# Substitutions in a nanobody directed at a thermonuclease family protein

The target was a thermonuclease family protein from Enterobacteriaceae: MLTAAATEIRIRLAGIDEPENGQPFGPRARQFLASRVAGRMVDILGDTRDRYGRVLGTLWADGRDINAELVCGGMAWAFRVRSEAQNPAYLQCENAAREQKKGLWRKPLRPDV

The starting nanobody, numbered sequentially rather than by an antibody scheme, was: QVQLVESGGGLVQAGGSLRLSCAASGYTDLIVIIGWFRQAPGKEREGVAAMIYDSGRTLYADSVKGRFTISRDKGKNTVYLQMDSLKPEDTATYYCAALAQLRVTEVSLHWGQGTQVTVSS

The predicted pose of the binder on its target:
């Protein structure tokens, strides 16, 4: 639980990643996140801070892991250390999103095809 | 950076009405959800009402449904909480809060300073 004295709290979403040279997915990711947090409360689980002072956390809404949903929706990748995914459920989400060509896995279609 | 400034609090008799305002400034187009929380003395902060920023879809705590209405003025980046049929148990400090997504892997939670609402019996 973060204190009420802080007026801004930065949260690094644990277990997920984004492309180093990724396309700007900001507006799509925000629309996606908006659609998934339609519940009354968004809880942040986690109180460890990273080197930059951000809370390392998992967003929860209505009993759903929103970090996982970002990966399942193709908005993010599963986080890896030395090429190994650290969360098997998130890796499953990533593989499904890749197979279904969601979000980051969508390839542009030529208009004449 | 998102900044939130609340106004409109005060003292009102039970059965009365108040309208709270929350003026948002800064990176307001990064806001995903904005809403109102309240904290009564000796209690934990609780959610009151929320709005999905781009669609305008609203959500309410059961304790305020039918009495409170959240709305938005897009031109001014101002969110309102209309509070009708007020009860003494609505007495609290009311906070505006916003969740912004700065990048795919980073969100930020922003709080206003709070405005006091006191409902006398």
């Amino acid at each position: 639980m973060l204190t009420a004295a802080a007026t801004e709290i930065r949260i690094r979403l644990a277990g997920i990643d984004e492309p180093e040279n990724g396309q700007p997915f900001g507006p799509r990711a925000r629309q996606f996140l908006a659609s998934r947090v339609a519940g009354r409360m968004v809880d942040i689980l986690g109180d460890t801070r990273d080197r930059y002072g951000r809370v390392l956390g998992t967003l929860w809404a209505d009993g759903r892991d929103i970090n996982a949903e970002l990966v399942c929706g193709g908005m993010a990748w599963a986080f890896r250390v030395r090429s190994e995914a650290q969360n098997p459920a998130y890796l499953q989400c990533e593989n499904a999103a890749r197979e279904q060509k969601k979000g980051l896995w969508r390839k542009p279609l030529r208009p004449d095809v | 950076q998102v900044q939130l400034v609340e106004s409109g609090g005060g003292l009102v008799q039970a059965g009365g009405s108040l309208r709270l305002s929350c003026a948002a400034s800064g990176y307001t187009d990064l806001i995903v959800i904005i809403g109102w929380f309240r904290q009564a003395p000796g209690k934990e902060r609780e959610g009151v009402a929320a709005m999905i920023y781009d669609s305008g879809r609203t959500l309410y705590a059961d304790s305020v449904k039918g009495r409170f209405t959240i709305s938005r003025d897009k031109g001014k980046n101002t969110v309102y909480l209309q509070m009708d049929s007020l009860k003494p148990e609505d007495t609290a400090t009311y906070y505006c809060a916003a969740l912004a997504q700065l990048r795919v892997t980073e969100v930020s939670l922003h709080w206003g300073q709070g405005t006091q609402v006191t409902v006398s019996s």

All structures and changes in binding described here were predicted by a computational model, and none was measured.

Step 1. With leucine in place of Val104, glutamate in place of Thr105 and tryptophan in place of Glu106, the nanobody was far less likely to bind, by the model. These CDR3 residues had met the target's Asp17, Glu18 and nearby arginines, with Glu106 forming salt bridges to Arg10 and Arg54. The variant could not be placed reliably, so its contacts were unknown. The starting design remained the template for further substitutions.

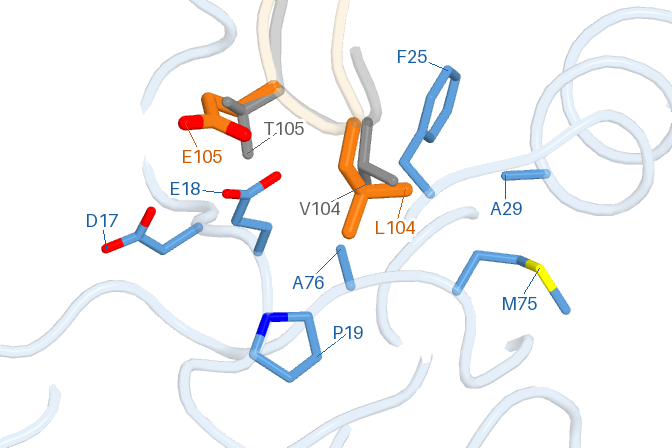
Glutamate in place of Thr105 and leucine in place of Val104 near target Asp17 and Glu18, with old side chains gray, new ones orange and target residues blue. These views use one predicted model apiece and draw its polar contacts as dashes; the discussion ignores those that don't recur across predictions.

Step 2. Glutamate in place of Gln101 in CDR3 lowered the predicted likelihood of binding. Glutamine had lain against Ala29, Arg30 and Leu33 of a target helix and hydrogen-bonded with Arg30. Glutamate kept only the packing against Arg30 and formed no salt bridge, which suggested that a charge was poorly suited to this partly nonpolar patch.

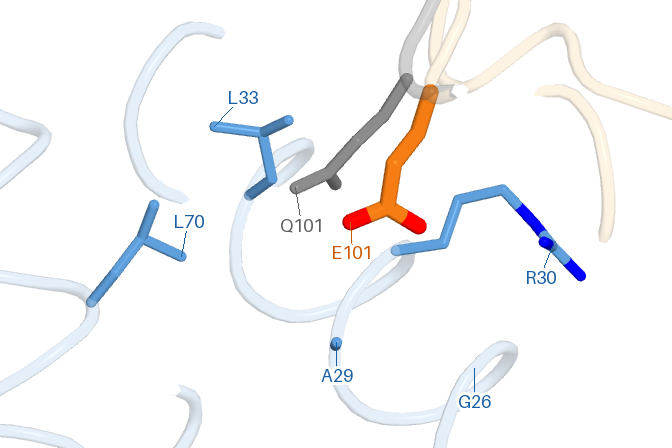
Glutamate in place of Gln101, beside target Ala29, Arg30 and Leu33.

Step 3. Lysine in place of Arg103, asparagine in place of Val104 and aspartate in place of Thr105 made binding less likely in the model. Lysine lost the salt bridge to target Glu18, while asparagine added a hydrogen bond to the backbone of target Met75. Aspartate paired with the target's Arg12 but sat close to its Asp17 and Glu18. Repulsion and the lost bridge may have outweighed the gains.

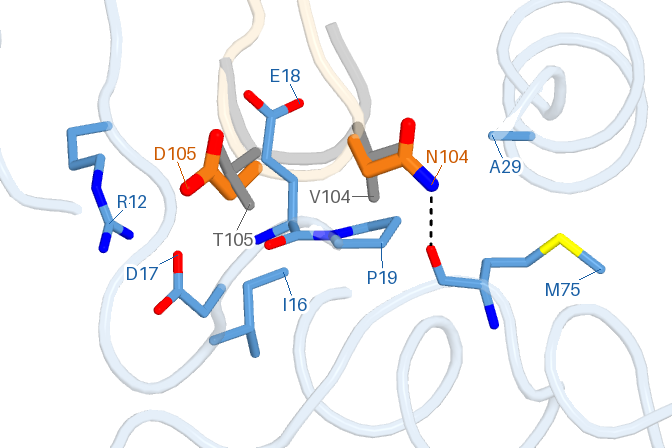
Aspartate in place of Thr105 and asparagine in place of Val104, with target Arg12, Asp17, Glu18 and Met75.

Step 4. Leucine in place of Ile52 and arginine in place of Ser108 left predicted binding about as likely as before. In CDR2, leucine reached target Ala38 as well as Ala34. In CDR3, arginine gained a salt bridge to target Glu8 but approached the positive Arg10 on the same strand, so attraction and repulsion may have cancelled. The template was kept.

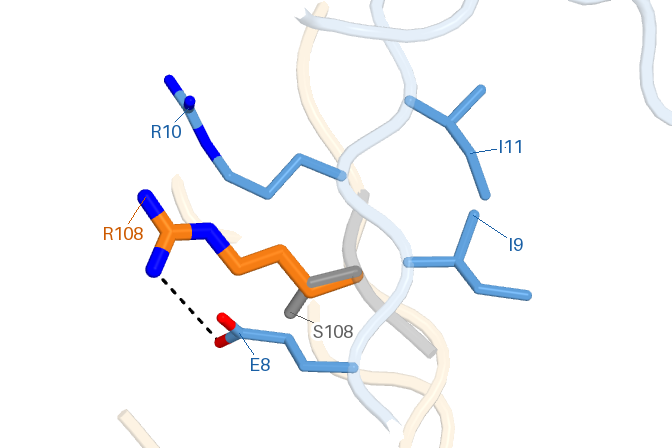
Arginine in place of Ser108, near target Glu8 and Arg10.

Step 5. Phenylalanine in place of Leu59 and asparagine in place of His110 made the nanobody more likely to bind, by the model. The new CDR2 ring covered the same target loop residues as leucine, Ala38 and Gly39. Asparagine only grazed target Glu8, where histidine had rested, but the nanobody's Gln1 and Ser108 now packed there. Neither substitution could be credited alone, and both entered the template.

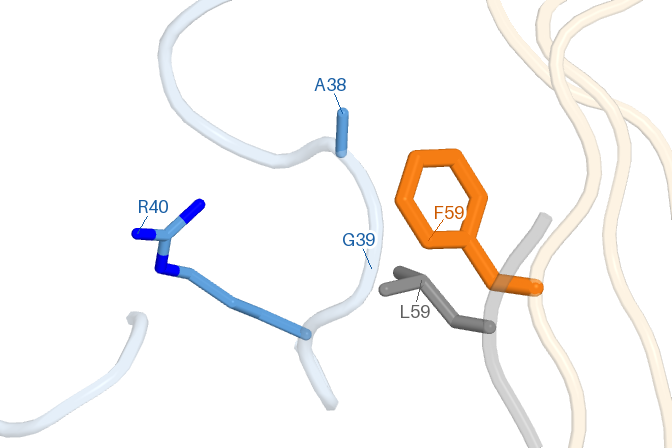
Phenylalanine in place of Leu59, beside target Ala38, Gly39 and Arg40.

Step 6. Methionine in place of Gln101 raised the modelled likelihood of binding. It gave up glutamine's side-chain hydrogen bond to the backbone of target Arg30, but kept the packing against Ala29, Arg30 and Leu33 and extended it to target Leu70. A flexible, nonpolar side chain apparently suited this helical surface better than either an amide or an acid. Met101 was carried forward.

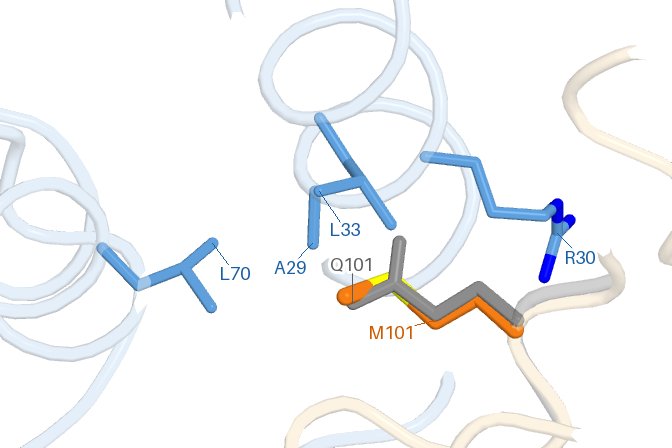
Methionine in place of Gln101, among target Ala29, Arg30, Leu33 and Leu70.

Step 7. With leucine in place of Phe59 and serine in place of both Arg103 and Thr105, predicted binding became far less likely. Leucine touched the same residues as phenylalanine. Ser103 offered target Glu18 a hydrogen bond instead of a salt bridge, and Ser105 lost threonine's packing against target Arg12, Ile16 and Glu18. The smaller CDR3 side chains probably loosened the hold on this region.

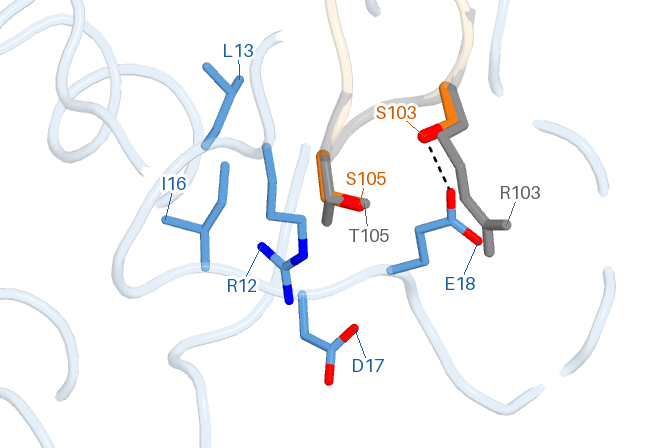
Serine in place of Thr105 and of Arg103, with target Arg12, Ile16, Asp17 and Glu18.

Step 8. Leucine in place of Ile33, threonine in place of Ile52 and aspartate in place of Ser55 gave a design that the model found more likely to bind. The CDR1 leucine exchanged target Ala38 for Val37 and Val42, plausibly a better hydrophobic fit. Thr52 stayed against target Ala38, and Asp55 made no lasting contact. Nearby, the nanobody's Arg57 reached Ala38, and its Phe59 shifted onto target Arg40 and Met41. All three substitutions joined the template, their separate effects unresolved.

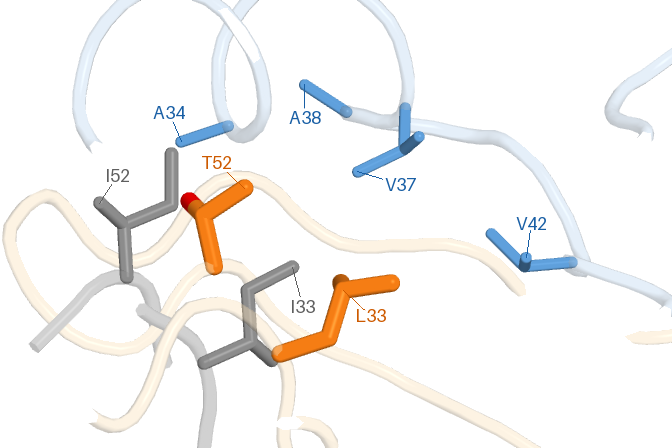
Leucine in place of Ile33 and threonine in place of Ile52, near target Val37, Ala38 and Val42.

Step 9. Threonine in place of Val107, glycine in place of Ser108 and leucine in place of Asn110 sharply reduced the computed likelihood of binding. Valine had nestled against target Ile11, Leu13 and Leu59. Threonine kept the backbone hydrogen bond to Ile11 but packed only against Leu13. Glycine lost contact with target Glu8, which Leu110 took up. A hydroxyl in a hydrophobic site and a more flexible backbone were both plausible costs.

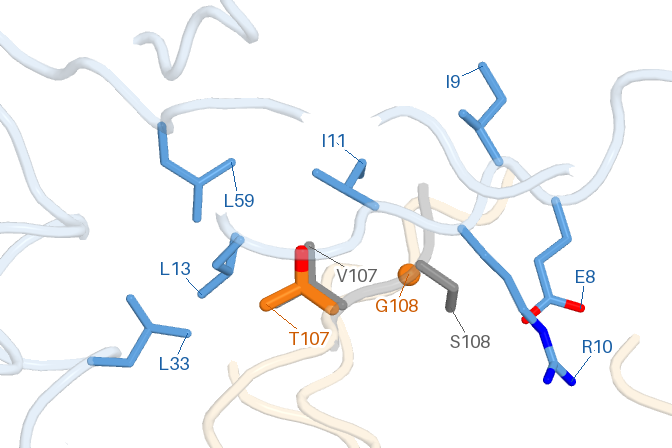
Threonine in place of Val107 and glycine in place of Ser108, with target Glu8, Ile11, Leu13 and Leu59.

Step 10. Given tryptophan in place of Val32, methionine in place of Val104 and glutamine in place of Thr105, the nanobody was far less likely to bind, by the model. Val32 had fitted against the target helix bearing Arg30, and the other two against the target's Glu18 loop. All three replacements were larger, so crowding was possible, but no dependable arrangement of the complex emerged to show it.

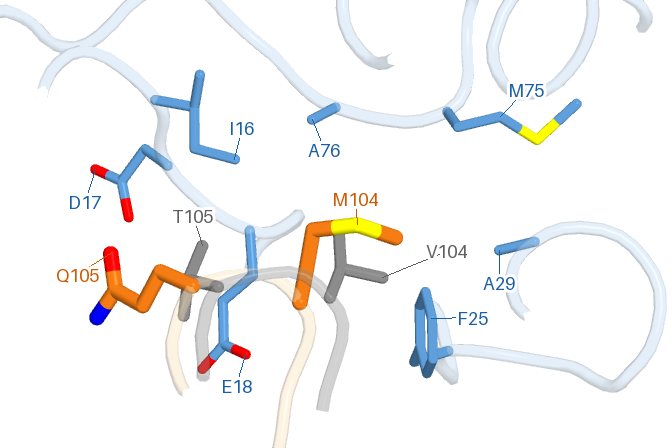
Methionine in place of Val104 and glutamine in place of Thr105, near target Asp17, Glu18 and Phe25.

Step 11. Arginine in place of Asp54 made no appreciable difference to the predicted chance of binding. Neither side chain at this CDR2 position held a steady contact with the target, which probably explained why even a reversal of charge was tolerated. The template retained aspartate.

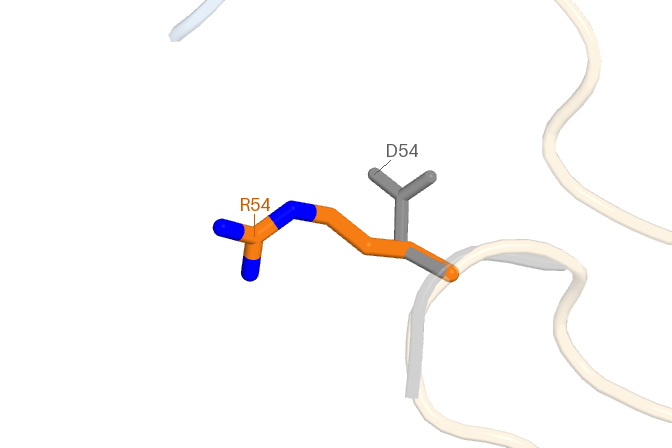
Arginine in place of Asp54, with no target residue near enough to be drawn.

Step 12. Asparagine in place of both Arg103 and Thr105, with phenylalanine in place of Ser108, left binding far less likely in the model. The salt bridge from position 103 to target Glu18 again became a hydrogen bond. Asn105 bonded to target Asp17 but kept only Ile16 of threonine's four packing partners, and Phe108 lay against target Arg10 instead of Glu8. As in step 7, a poorer fit around the acidic loop was a likely contributor.

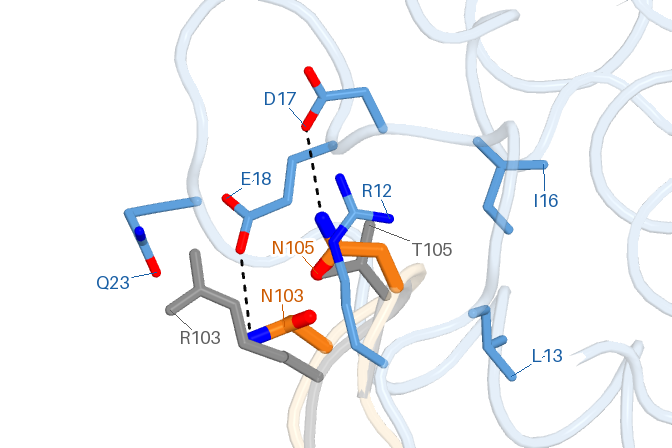
Asparagine in place of Thr105 and of Arg103, beside target Arg12, Ile16, Asp17 and Glu18.

Step 13. Leucine in place of Val104, this time alone, made modelled binding less likely. It traded valine's contact with target Ala76 for Gly22. The backbone at positions 104 and 105 gained hydrogen bonds to target Glu18, but Met101 lost its backbone bond to target Arg30 and Leu102 left target Arg10. The larger residue may have displaced neighbouring parts of CDR3.

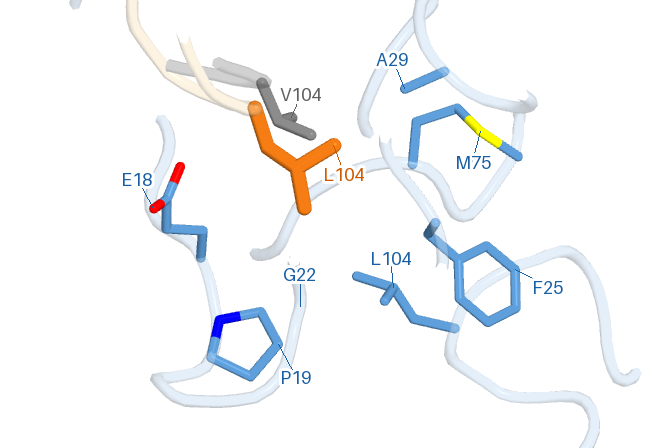
Leucine in place of Val104, with target Glu18, Gly22 and Phe25.

Step 14. With methionine in place of Val104, the nanobody was about as likely to bind as the template, by the model. Methionine left target Ala76 but reached the target's Gly22, Phe25, Met75 and Leu104. Backbone bonds to target Glu18 were again gained and the one from Met101 to Arg30 lost. The wider contact brought no evident net benefit, and valine stayed.

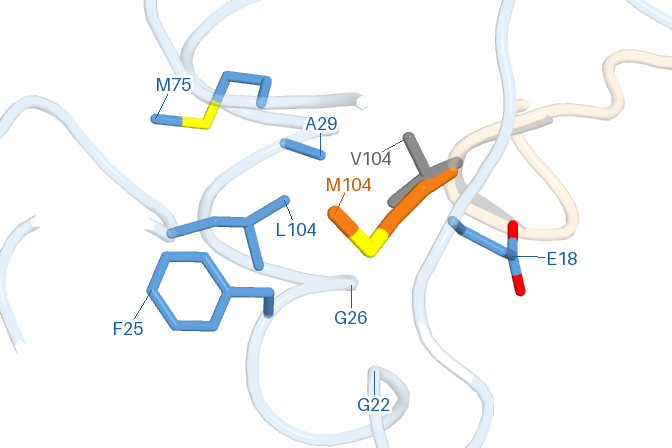
Methionine in place of Val104, among the target's Glu18, Phe25, Met75 and Leu104.

Step 15. Aspartate in place of Leu30, lysine in place of Glu106 and aspartate in place of Asn110 made predicted binding far less likely. Asp30 in CDR1 replaced packing against target Arg30 with a salt bridge. Lys106, however, lost the bridges to target Arg10 and Arg54 and put a positive charge beside the latter, while Asp110 put a negative one beside target Glu8. The two mismatches probably overwhelmed the one new pair.

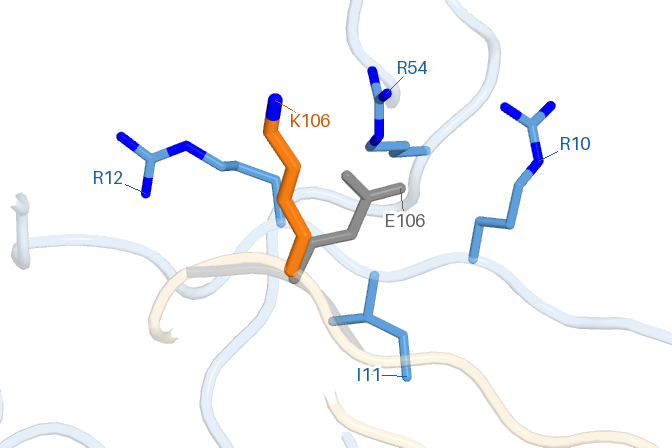
Lysine in place of Glu106, near target Arg10, Arg12 and Arg54.

Step 16. Isoleucine in place of Val104 lowered the likelihood of binding, according to the model. It preserved valine's contacts with target Glu18 and Ala76, added Phe25 and Ala29, and gained a backbone hydrogen bond to Glu18. The contacts did not explain the decline.

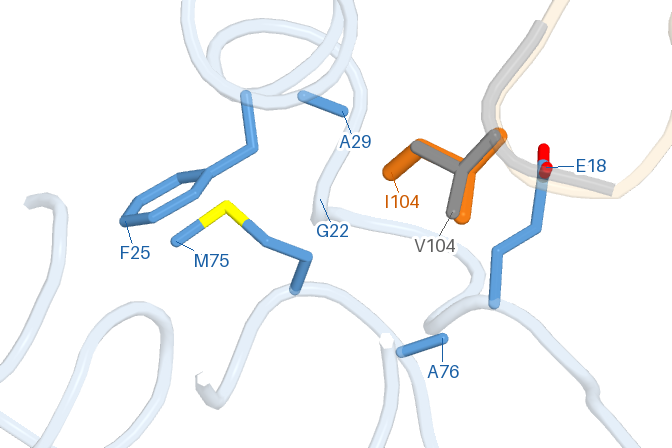
Isoleucine in place of Val104, with target Glu18, Phe25, Ala29 and Ala76.

Step 17. Glutamate in place of Val32 and glycine in place of Ser108 produced a design computed to be far less likely to bind. Glutamate formed a salt bridge with target Arg30 but abandoned valine's packing against Leu33 and Ala34 of that helix. Glycine again lost target Glu8. Lost nonpolar contact, a looser CDR3 backbone or both could have been responsible.

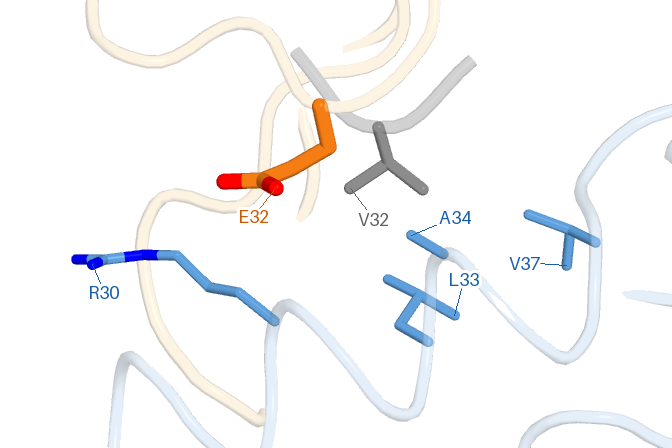
Glutamate in place of Val32, beside target Arg30, Leu33 and Ala34.

Step 18. With isoleucine in place of Phe59 and phenylalanine in place of both Leu99 and Leu102, the model judged binding less likely. Isoleucine touched target Ala38 and Gly39 but not Arg40 or Met41. In CDR3, Phe99 gained the target's Leu59, whereas Phe102 lost leucine's contact with target Arg10. Packing against target Val42 and Ile44 also disappeared, perhaps because the new rings shifted the fit.

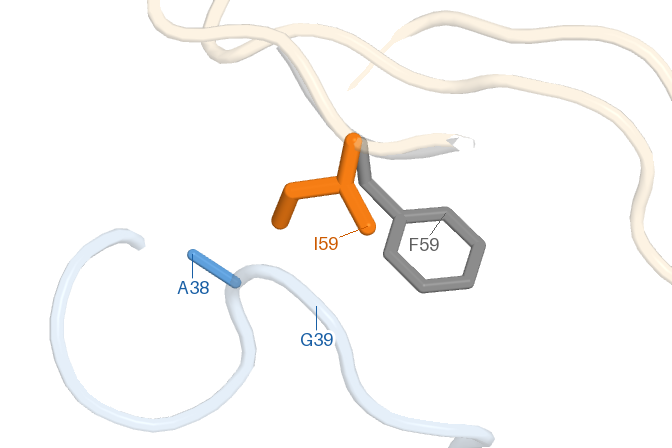
Isoleucine in place of Phe59 near target Ala38 and Gly39, with the old nanobody laid onto the new pose.

Step 19. Glycine in place of Phe59 and valine in place of Leu109 left the predicted likelihood of binding essentially unchanged. Glycine gave up nearly all the ring's contacts, and valine lost target Ile44 while keeping the backbone hydrogen bond to Ile9. New contacts, from Ala50 to target Met41 and from Asn110 to target Glu8, may have compensated. Neither substitution was adopted.

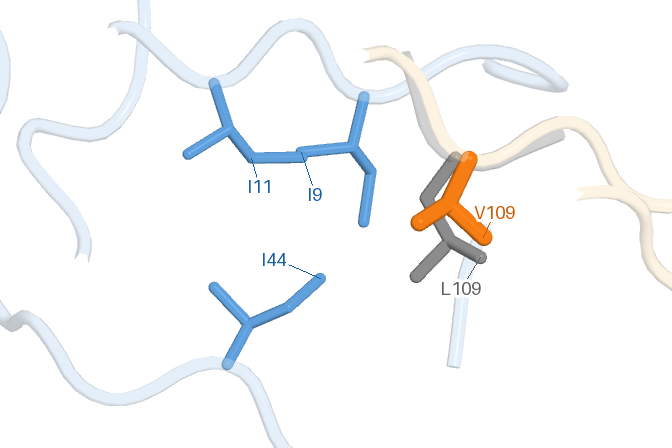
Valine in place of Leu109, with target Ile9, Ile11 and Ile44.

The best design was the template from step 8, which carried Leu33, Thr52, Asp55, Phe59, Met101 and Asn110 and was far more likely to bind than the starting nanobody, by the model. Its sequence was: QVQLVESGGGLVQAGGSLRLSCAASGYTDLIVLIGWFRQAPGKEREGVAAMTYDDGRTFYADSVKGRFTISRDKGKNTVYLQMDSLKPEDTATYYCAALAMLRVTEVSLNWGQGTQVTVSS

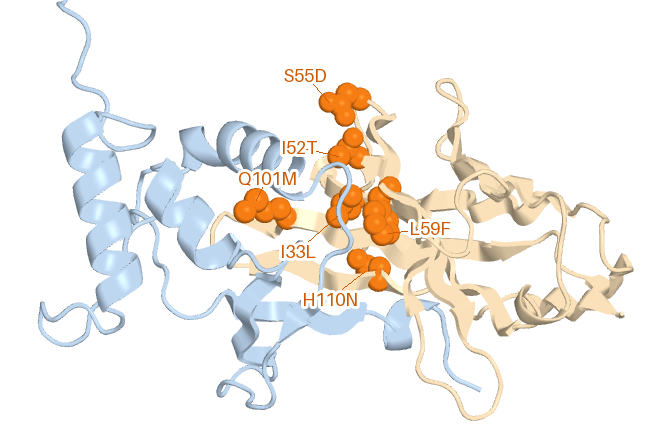
The whole final complex, with the target pale blue, the nanobody pale orange and the side chains that differ from the start as orange spheres.

The predictions favored a CDR3 laid along the target's strand, with positions 105, 107, 109 and 111 pairing backbone to backbone with target Leu13, Ile11, Ile9 and the adjoining Thr7. The preferred side chains were threonine at 105 beside the acidic loop, nonpolar valine at 107, arginine at 103 for target Glu18, and glutamate at 106 for target Arg10 and Arg54. These four preferences were inferred from grouped substitutions.

Against the target's helices, single substitutions supported methionine at 101 and compact valine at 104, where methionine was tolerated but leucine and isoleucine were not favored. Nonpolar Val32 and Leu33 of the nanobody completed this face. Phe59 covered a target loop but appeared dispensable in at least one combination.

The predictions disfavored designs that put acids at 32, 101 or 105, a positive charge at 106, a polar group at 107 or glycine at 108. A new salt bridge did not rescue designs that also lost nonpolar packing or brought like charges together, and touching more of the target did not by itself make predicted binding more likely.